Designing a minibinder against ribosomal protein eL15

This site on eL15, a protein of the large ribosomal subunit of Tetrahymena thermophila, posed a problem of mixed chemistry. Its largely helical surface interspersed aromatic and aliphatic side chains with charged ones, so a binder had to cover nonpolar groups while leaving charges either paired or open to water.

Target sequence: MGAYKYLEELWRKKQSDLMSFILRLRTWEYRQLPVIHKASRSSRPDKARKLGYKNKDGYAIWRVRVRRGGRKRPVSKGIVYGKPSSVGINQLKFARNLRSCAEERVGKRVPELRVLNSYWVGQDGTYKFYEVILADPSHNAIRNDPRINWICESAHKHRELRGLTSAGRKGRGLRVKGHRAKSLRTSRKGNWRARQMLKLRRYR

Starting binder, with 67 residues in three helices: SREELEAELARLRREFYAARDRGEVTAELLQQLIDVMERMIEAGFDEPIYRELIEAARDMMKVVRAQ

In silico complex, binder last:
Amino acid sequence: MGAYKYLEELWRKKQSDLMSFILRLRTWEYRQLPVIHKASRSSRPDKARKLGYKNKDGYAIWRVRVRRGGRKRPVSKGIVYGKPSSVGINQLKFARNLRSCAEERVGKRVPELRVLNSYWVGQDGTYKFYEVILADPSHNAIRNDPRINWICESAHKHRELRGLTSAGRKGRGLRVKGHRAKSLRTSRKGNWRARQMLKLRRYR
Amino acid sequence: SREELEAELARLRREFYAARDRGEVTAELLQQLIDVMERMIEAGFDEPIYRELIEAARDMMKVVRAQ
């Protein structure tokens, strides 16, 4: 517990010379490795633990780099520009942050594991590097642990593809409350129900 | 002393950046970094950060030697 608190404080202080150095070491190493690879250990054990990682059988950490910058447009300017841009293409461009993209790529690479969460571990001018926490739903250490066994249920398949991870929820705007969230609320009744204020008005 | 060790670490960091820019990071340079950081730990200075740096340097040394 104490060691994780110390590491957390170092990460908050990202400006220290030594912290800058460790990030540059890690970035150099990760560029030399495959785009998606299994990590032997977490680069940020304090962060991984906060996100639900335990250092035991059934958990895995996979590292991935994602190219920085905006998406290349797949359409030519003259063909699709006038109509589809108002309907679907804007949603596609907005919906995925790079962390969510990283989770999707790892989940595709390792389909036998379930994506739990992810975190940033470094970047350079070209790439951002993420580590993705995965759990094996067939492993007894996962199935028997009440803190994580929920991930074994079929309802939690492919969470990263459905936008149900923390990165996905952020990219969908589901972490916003108040007036900025009015575009996300579907109806007056839904909004009233979400406020968790029940008025008992029934004659029964 | 602490000042001597910090100065040596700063020198090795600059050498690492220069070697990285040339594409010539060597196992010898990484070992020198590890040795200085181990001496920092033996002297009792900021052990957790130096342990993290040693682990990072050792991971990188595996990459360098696999070439």

Every verdict on binding came from a computed assessment of a predicted structure, and nothing was measured. Each design was made from the best so far, the incumbent, and compared with it. Residues belong to the binder unless marked as the target's.

1. The first design carried F16W/L53I. In helix 1, F16 had rested against target F21 and L25, while L53 in helix 3 had met target L18, F21 and I22. Predicted affinity increased greatly, and this became the incumbent. W16 kept the old contacts and also reached target R24 and W28, whereas I53 retained only target I22. The larger indole ring plausibly helped by covering more of the target helix, although neither swap was tested alone.

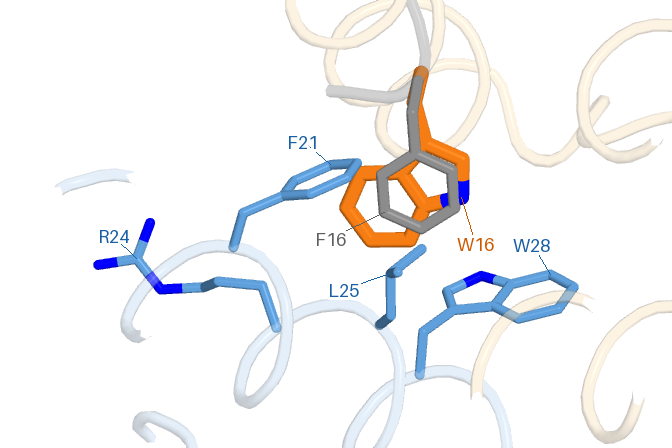
F16W beside target F21, R24, L25 and W28, with the old side chain in gray, the new one in orange and target residues in blue. Each close-up shows one of several predicted models, with close polar atoms joined by dashes; the text goes by what most predictions agree on, which may be fewer bonds.

2. V25L/I49L altered a loop valine that touched target W28 and a helix 3 isoleucine that touched target L10, L18 and I22. Predicted binding was essentially unchanged, and neither swap was kept. Binder L25 still met target W28, while L49 held target L18 and I22 but lost L10. These similar aliphatic side chains seemed to offer roughly equivalent packing.

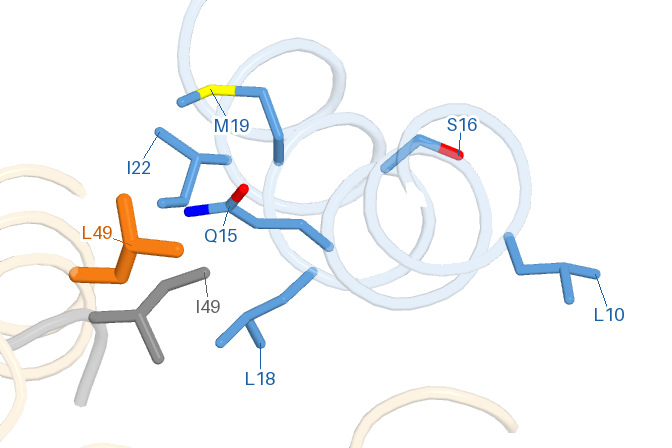
I49L near target L10, L18 and I22.

3. V25L/M60V paired the same loop swap, beside target W28, with a change at M60, which lay in helix 3 against target L25 and W28. The result was a better predicted binder and became the incumbent. Both new residues kept their predecessors' partners, while I53 gained target F21 and V63 traded target E29 and L33 for W28. A compact valine may have let helix 3 settle closer, but the gain belonged to the pair.

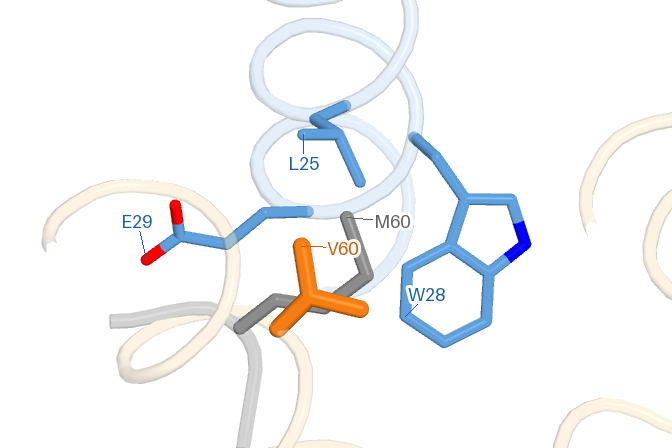
M60V with target L25, W28 and E29.

4. In L25M/E47V, the old loop leucine had contacted target W28, and E47 in helix 3 had had no lasting partner. Predicted affinity stayed about level, so the incumbent remained. M25 preserved the loop contact and V47 found target W11, but P48 lost target Y6, and I49 lost target L10 and I22. Gains and losses near the start of helix 3 may have cancelled.

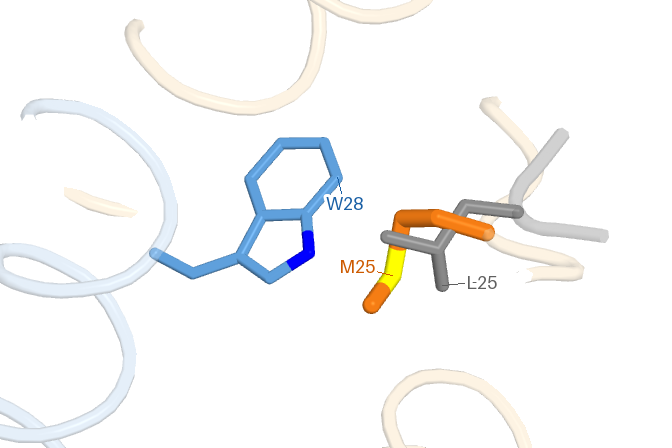
L25M next to target W28.

5. Next came L33I/A56Y/V60I/V63Q. L33 in helix 2 had touched target F21. Along helix 3, A56 had met target L25, V60 target L25 and W28, and V63 target W28 and Q32. Predicted binding was sharply reduced, and the swaps were discarded. The binder could not be placed reliably, leaving no contacts to interpret. Crowding from a tyrosine in an alanine's space was one possible cause among the four swaps.

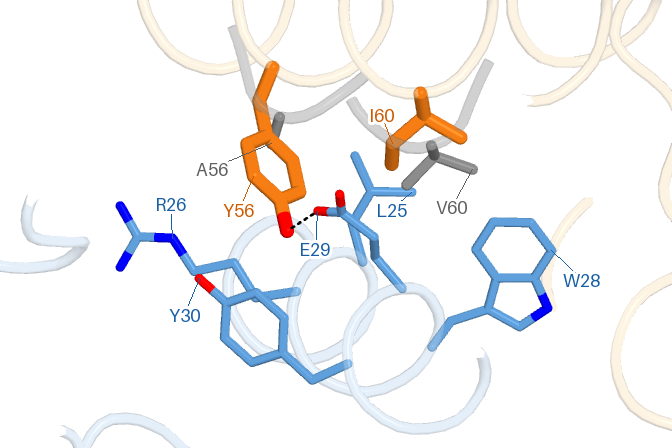
A56Y and V60I amid target L25, R26, W28, E29 and Y30.

6. R13I/Y17W/A56V/D59N spanned helices 1 and 3. R13 had lain against target L18 and F21, Y17 against target F21 and R24, and A56 against target L25. D59 had formed a salt bridge with target R41, close to the like-charged target E29. This was a far poorer predicted binder and was set aside. I13 kept only target F21, W17 kept both partners, V56 added target R26, and N59 lost the bridge. The unedited W16 also lost target F21, R24 and W28, suggesting that the combination had disturbed the seating of helix 1.

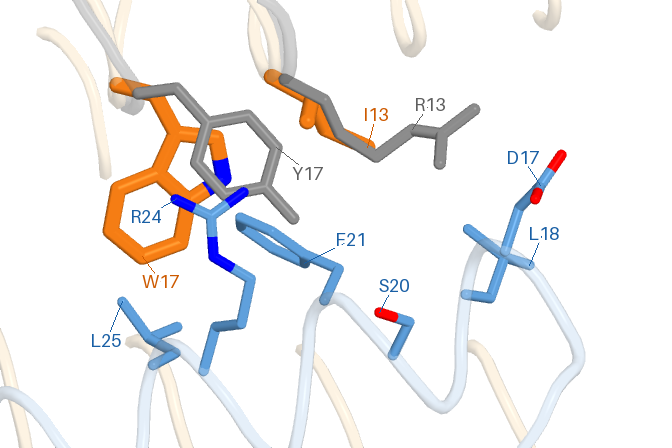
Y17W and R13I facing target L18, F21 and R24.

7. L9M/D59Q replaced a helix 1 leucine that grazed target L18 and the aspartate that sat between target R41 and E29. There was no appreciable change in predicted affinity, and the incumbent stood. M9 had no persistent partner, and Q59 only brushed target E29 and R41. Removing the charge probably gave up an attraction and relieved a repulsion together.

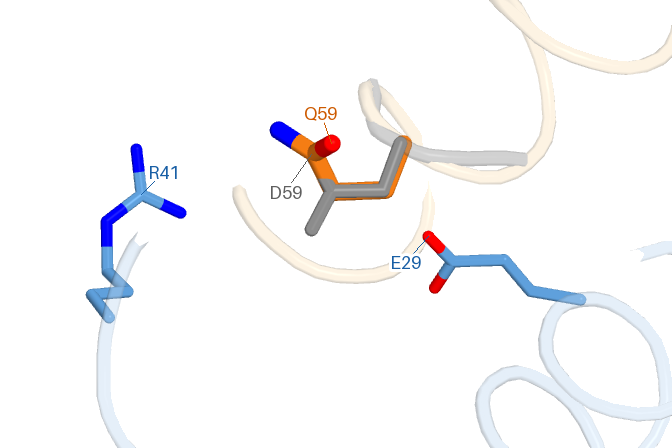
D59Q alongside target E29 and R41.

8. Both swaps in I49L/E55Q lay in helix 3. In the incumbent, I49 touched target L10, L18, M19 and I22, and E55 formed a salt bridge with target R41. Predicted binding held roughly steady, and the pair was not adopted. L49 exchanged target L10 for Q15, and Q55 still leaned on target R41 without the charge pairing. That bridge appeared dispensable, though a new one between E6 and target K14 may have compensated.

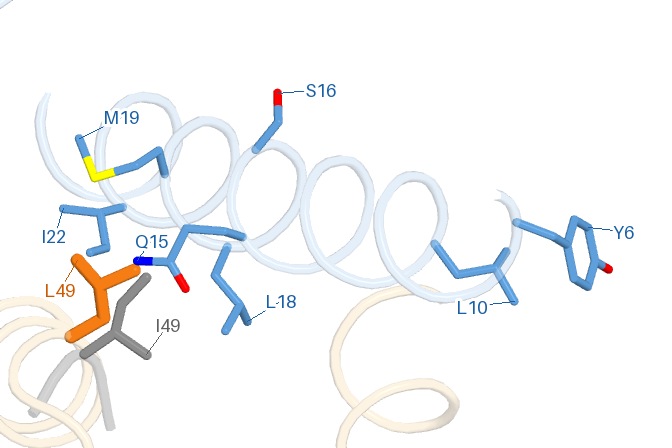
I49L among target L10, Q15, L18, M19 and I22.

9. W16I/P48V/I53L/V64D changed four interface residues. W16 had spanned target F21, R24, L25 and W28, and P48, early in helix 3, had met target Y6. I53 had covered target L18, F21 and I22, and V64, late in that helix, had touched target W28. Predicted affinity decreased steeply, and the incumbent was retained. V48 kept its partner, but I16 reached only target F21 and W28, L53 lost target L18, and D64 merely skimmed target Q32. Shrinking position 16 and putting a charge in place of a nonpolar contact were both likely costs.

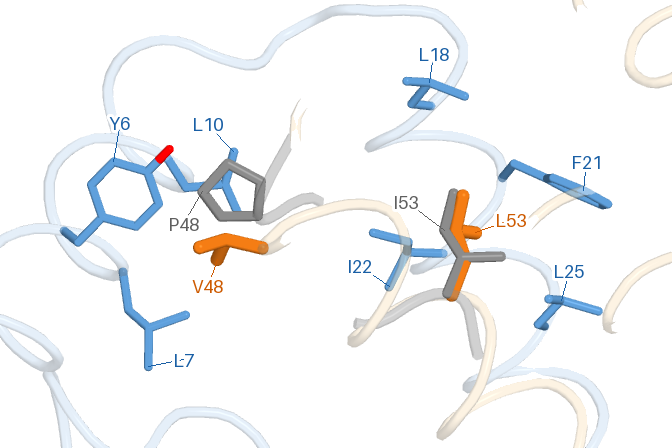
I53L and P48V with target Y6, L18, F21 and I22.

10. I49L/R58Q combined the swap facing target L10, L18, M19 and I22 with one at a helix 3 arginine that made no sustained contact. The design was about as good a predicted binder as the incumbent, which stayed. L49 now touched target Q15 and I22, and Q58 remained unengaged. Position 49 apparently tolerated several packing arrangements.

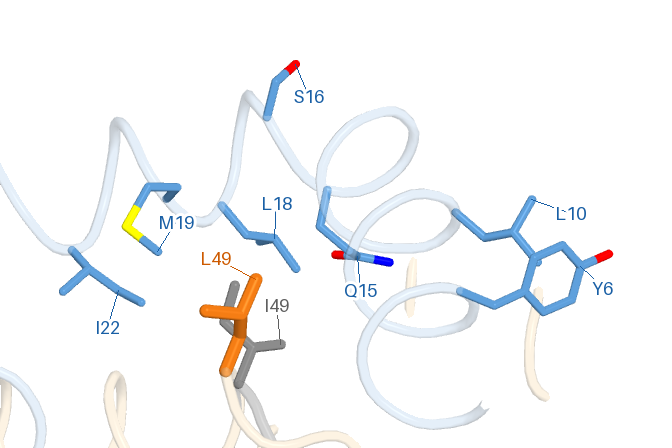
I49L shown with target L10, Q15, L18, M19 and I22.

11. R13D/A57S replaced the arginine lying on target L18 and F21 and a helix 3 alanine in faint contact with target L25. A large decrease in predicted affinity followed, and both swaps were dropped. No trustworthy bound arrangement emerged to explain it. Aspartate lacked arginine's long aliphatic stem and might have been repelled by target D17, while serine added polarity beside a leucine. Either could have contributed.

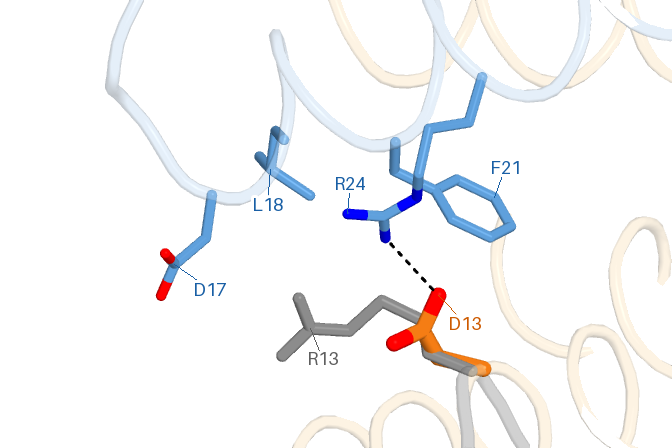
R13D near target D17, L18, F21 and R24.

12. In L25W/E55S, the outgoing leucine had touched target W28, and the glutamate had paired with target R41. Predicted binding was greatly reduced, leaving the incumbent in place. W25 still met target W28, and S55 hydrogen-bonded to target R41. However, W16 and R20 both lost target W28, and W16 lost target R24 too. The bulky loop tryptophan may have displaced its neighbours, although a cost from serine could not be excluded.

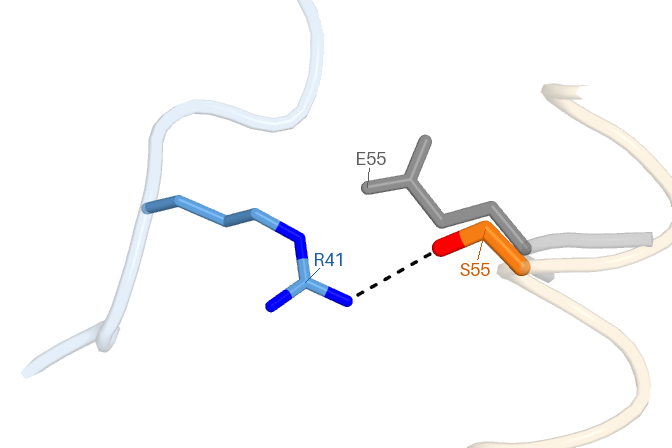
E55S beside target R41.

13. R13Y/I53L changed two residues that shared target L18 and F21, with I53 also reaching target I22. This made a poorer predicted binder, which was not kept. Both new side chains lost target L18 while retaining their other partners. Y50 picked up that leucine, but perhaps did not make up for the lost coverage.

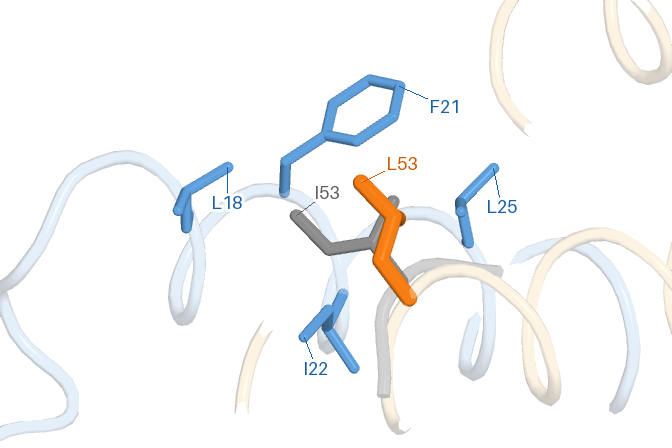
I53L against target L18, F21, I22 and L25.

14. L9F/I49L/E55Q/A57V involved L9 and A57, which had lightly touched target L18 and L25 respectively. I49 had contacted target L10, L18, M19 and I22, and E55 had bridged to target R41. Predicted binding was slightly improved, making this the incumbent. F9 engaged target L18 and F21, V57 sat against target L25, and D46 gained a hydrogen bond to target Y6. L49 kept target L10 and L18, while Q55 only grazed target R41. Since I49L/E55Q alone had made little difference in design 8, the small gain probably came from fuller packing by F9, V57 or both.

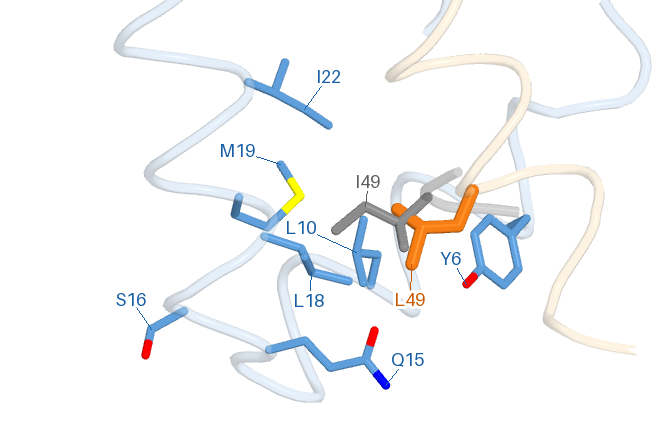
I49L in the vicinity of target Y6, L10, L18, M19 and I22.

Design 14 was the best overall. It carried L9F/F16W/V25L/I49L/L53I/E55Q/A57V/M60V and was a far better predicted binder than the start, with a confidently modelled interface.

Final sequence: SREELEAEFARLRREWYAARDRGELTAELLQQLIDVMERMIEAGFDEPLYREIIQAVRDVMKVVRAQ

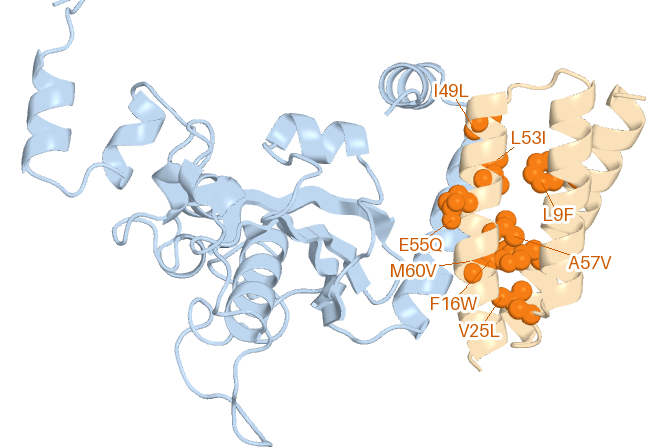
The whole final complex, with the target in pale blue, the binder in pale orange and side chains that differ from the start as orange spheres.

The predictions favored continuous nonpolar cover over target L18, F21, I22, L25 and W28. On helix 1, this meant a broad tryptophan at 16 and a long arginine at 13, supported by aromatics at 9 and 17. On helix 3, it meant compact side chains: isoleucine at 53, alanine at 56, and valines at 57, 60, 63 and 64. Loop position 25 accepted leucine or methionine, and position 49 either leucine or isoleucine. Around this core, E52 paired with target R26 and D59 with target R41, though designs with glutamine at 55 or 59 held their predicted affinity.

The predictions disfavored combinations that put large aromatics at 25 or 56, shrank W16, replaced R13, or introduced polar groups at 57, 63 or 64. Each of these warnings came from swaps made together, so none convicted a single residue. The better predicted binders filled space along the target's nonpolar ridge without displacing the side chains that already covered it.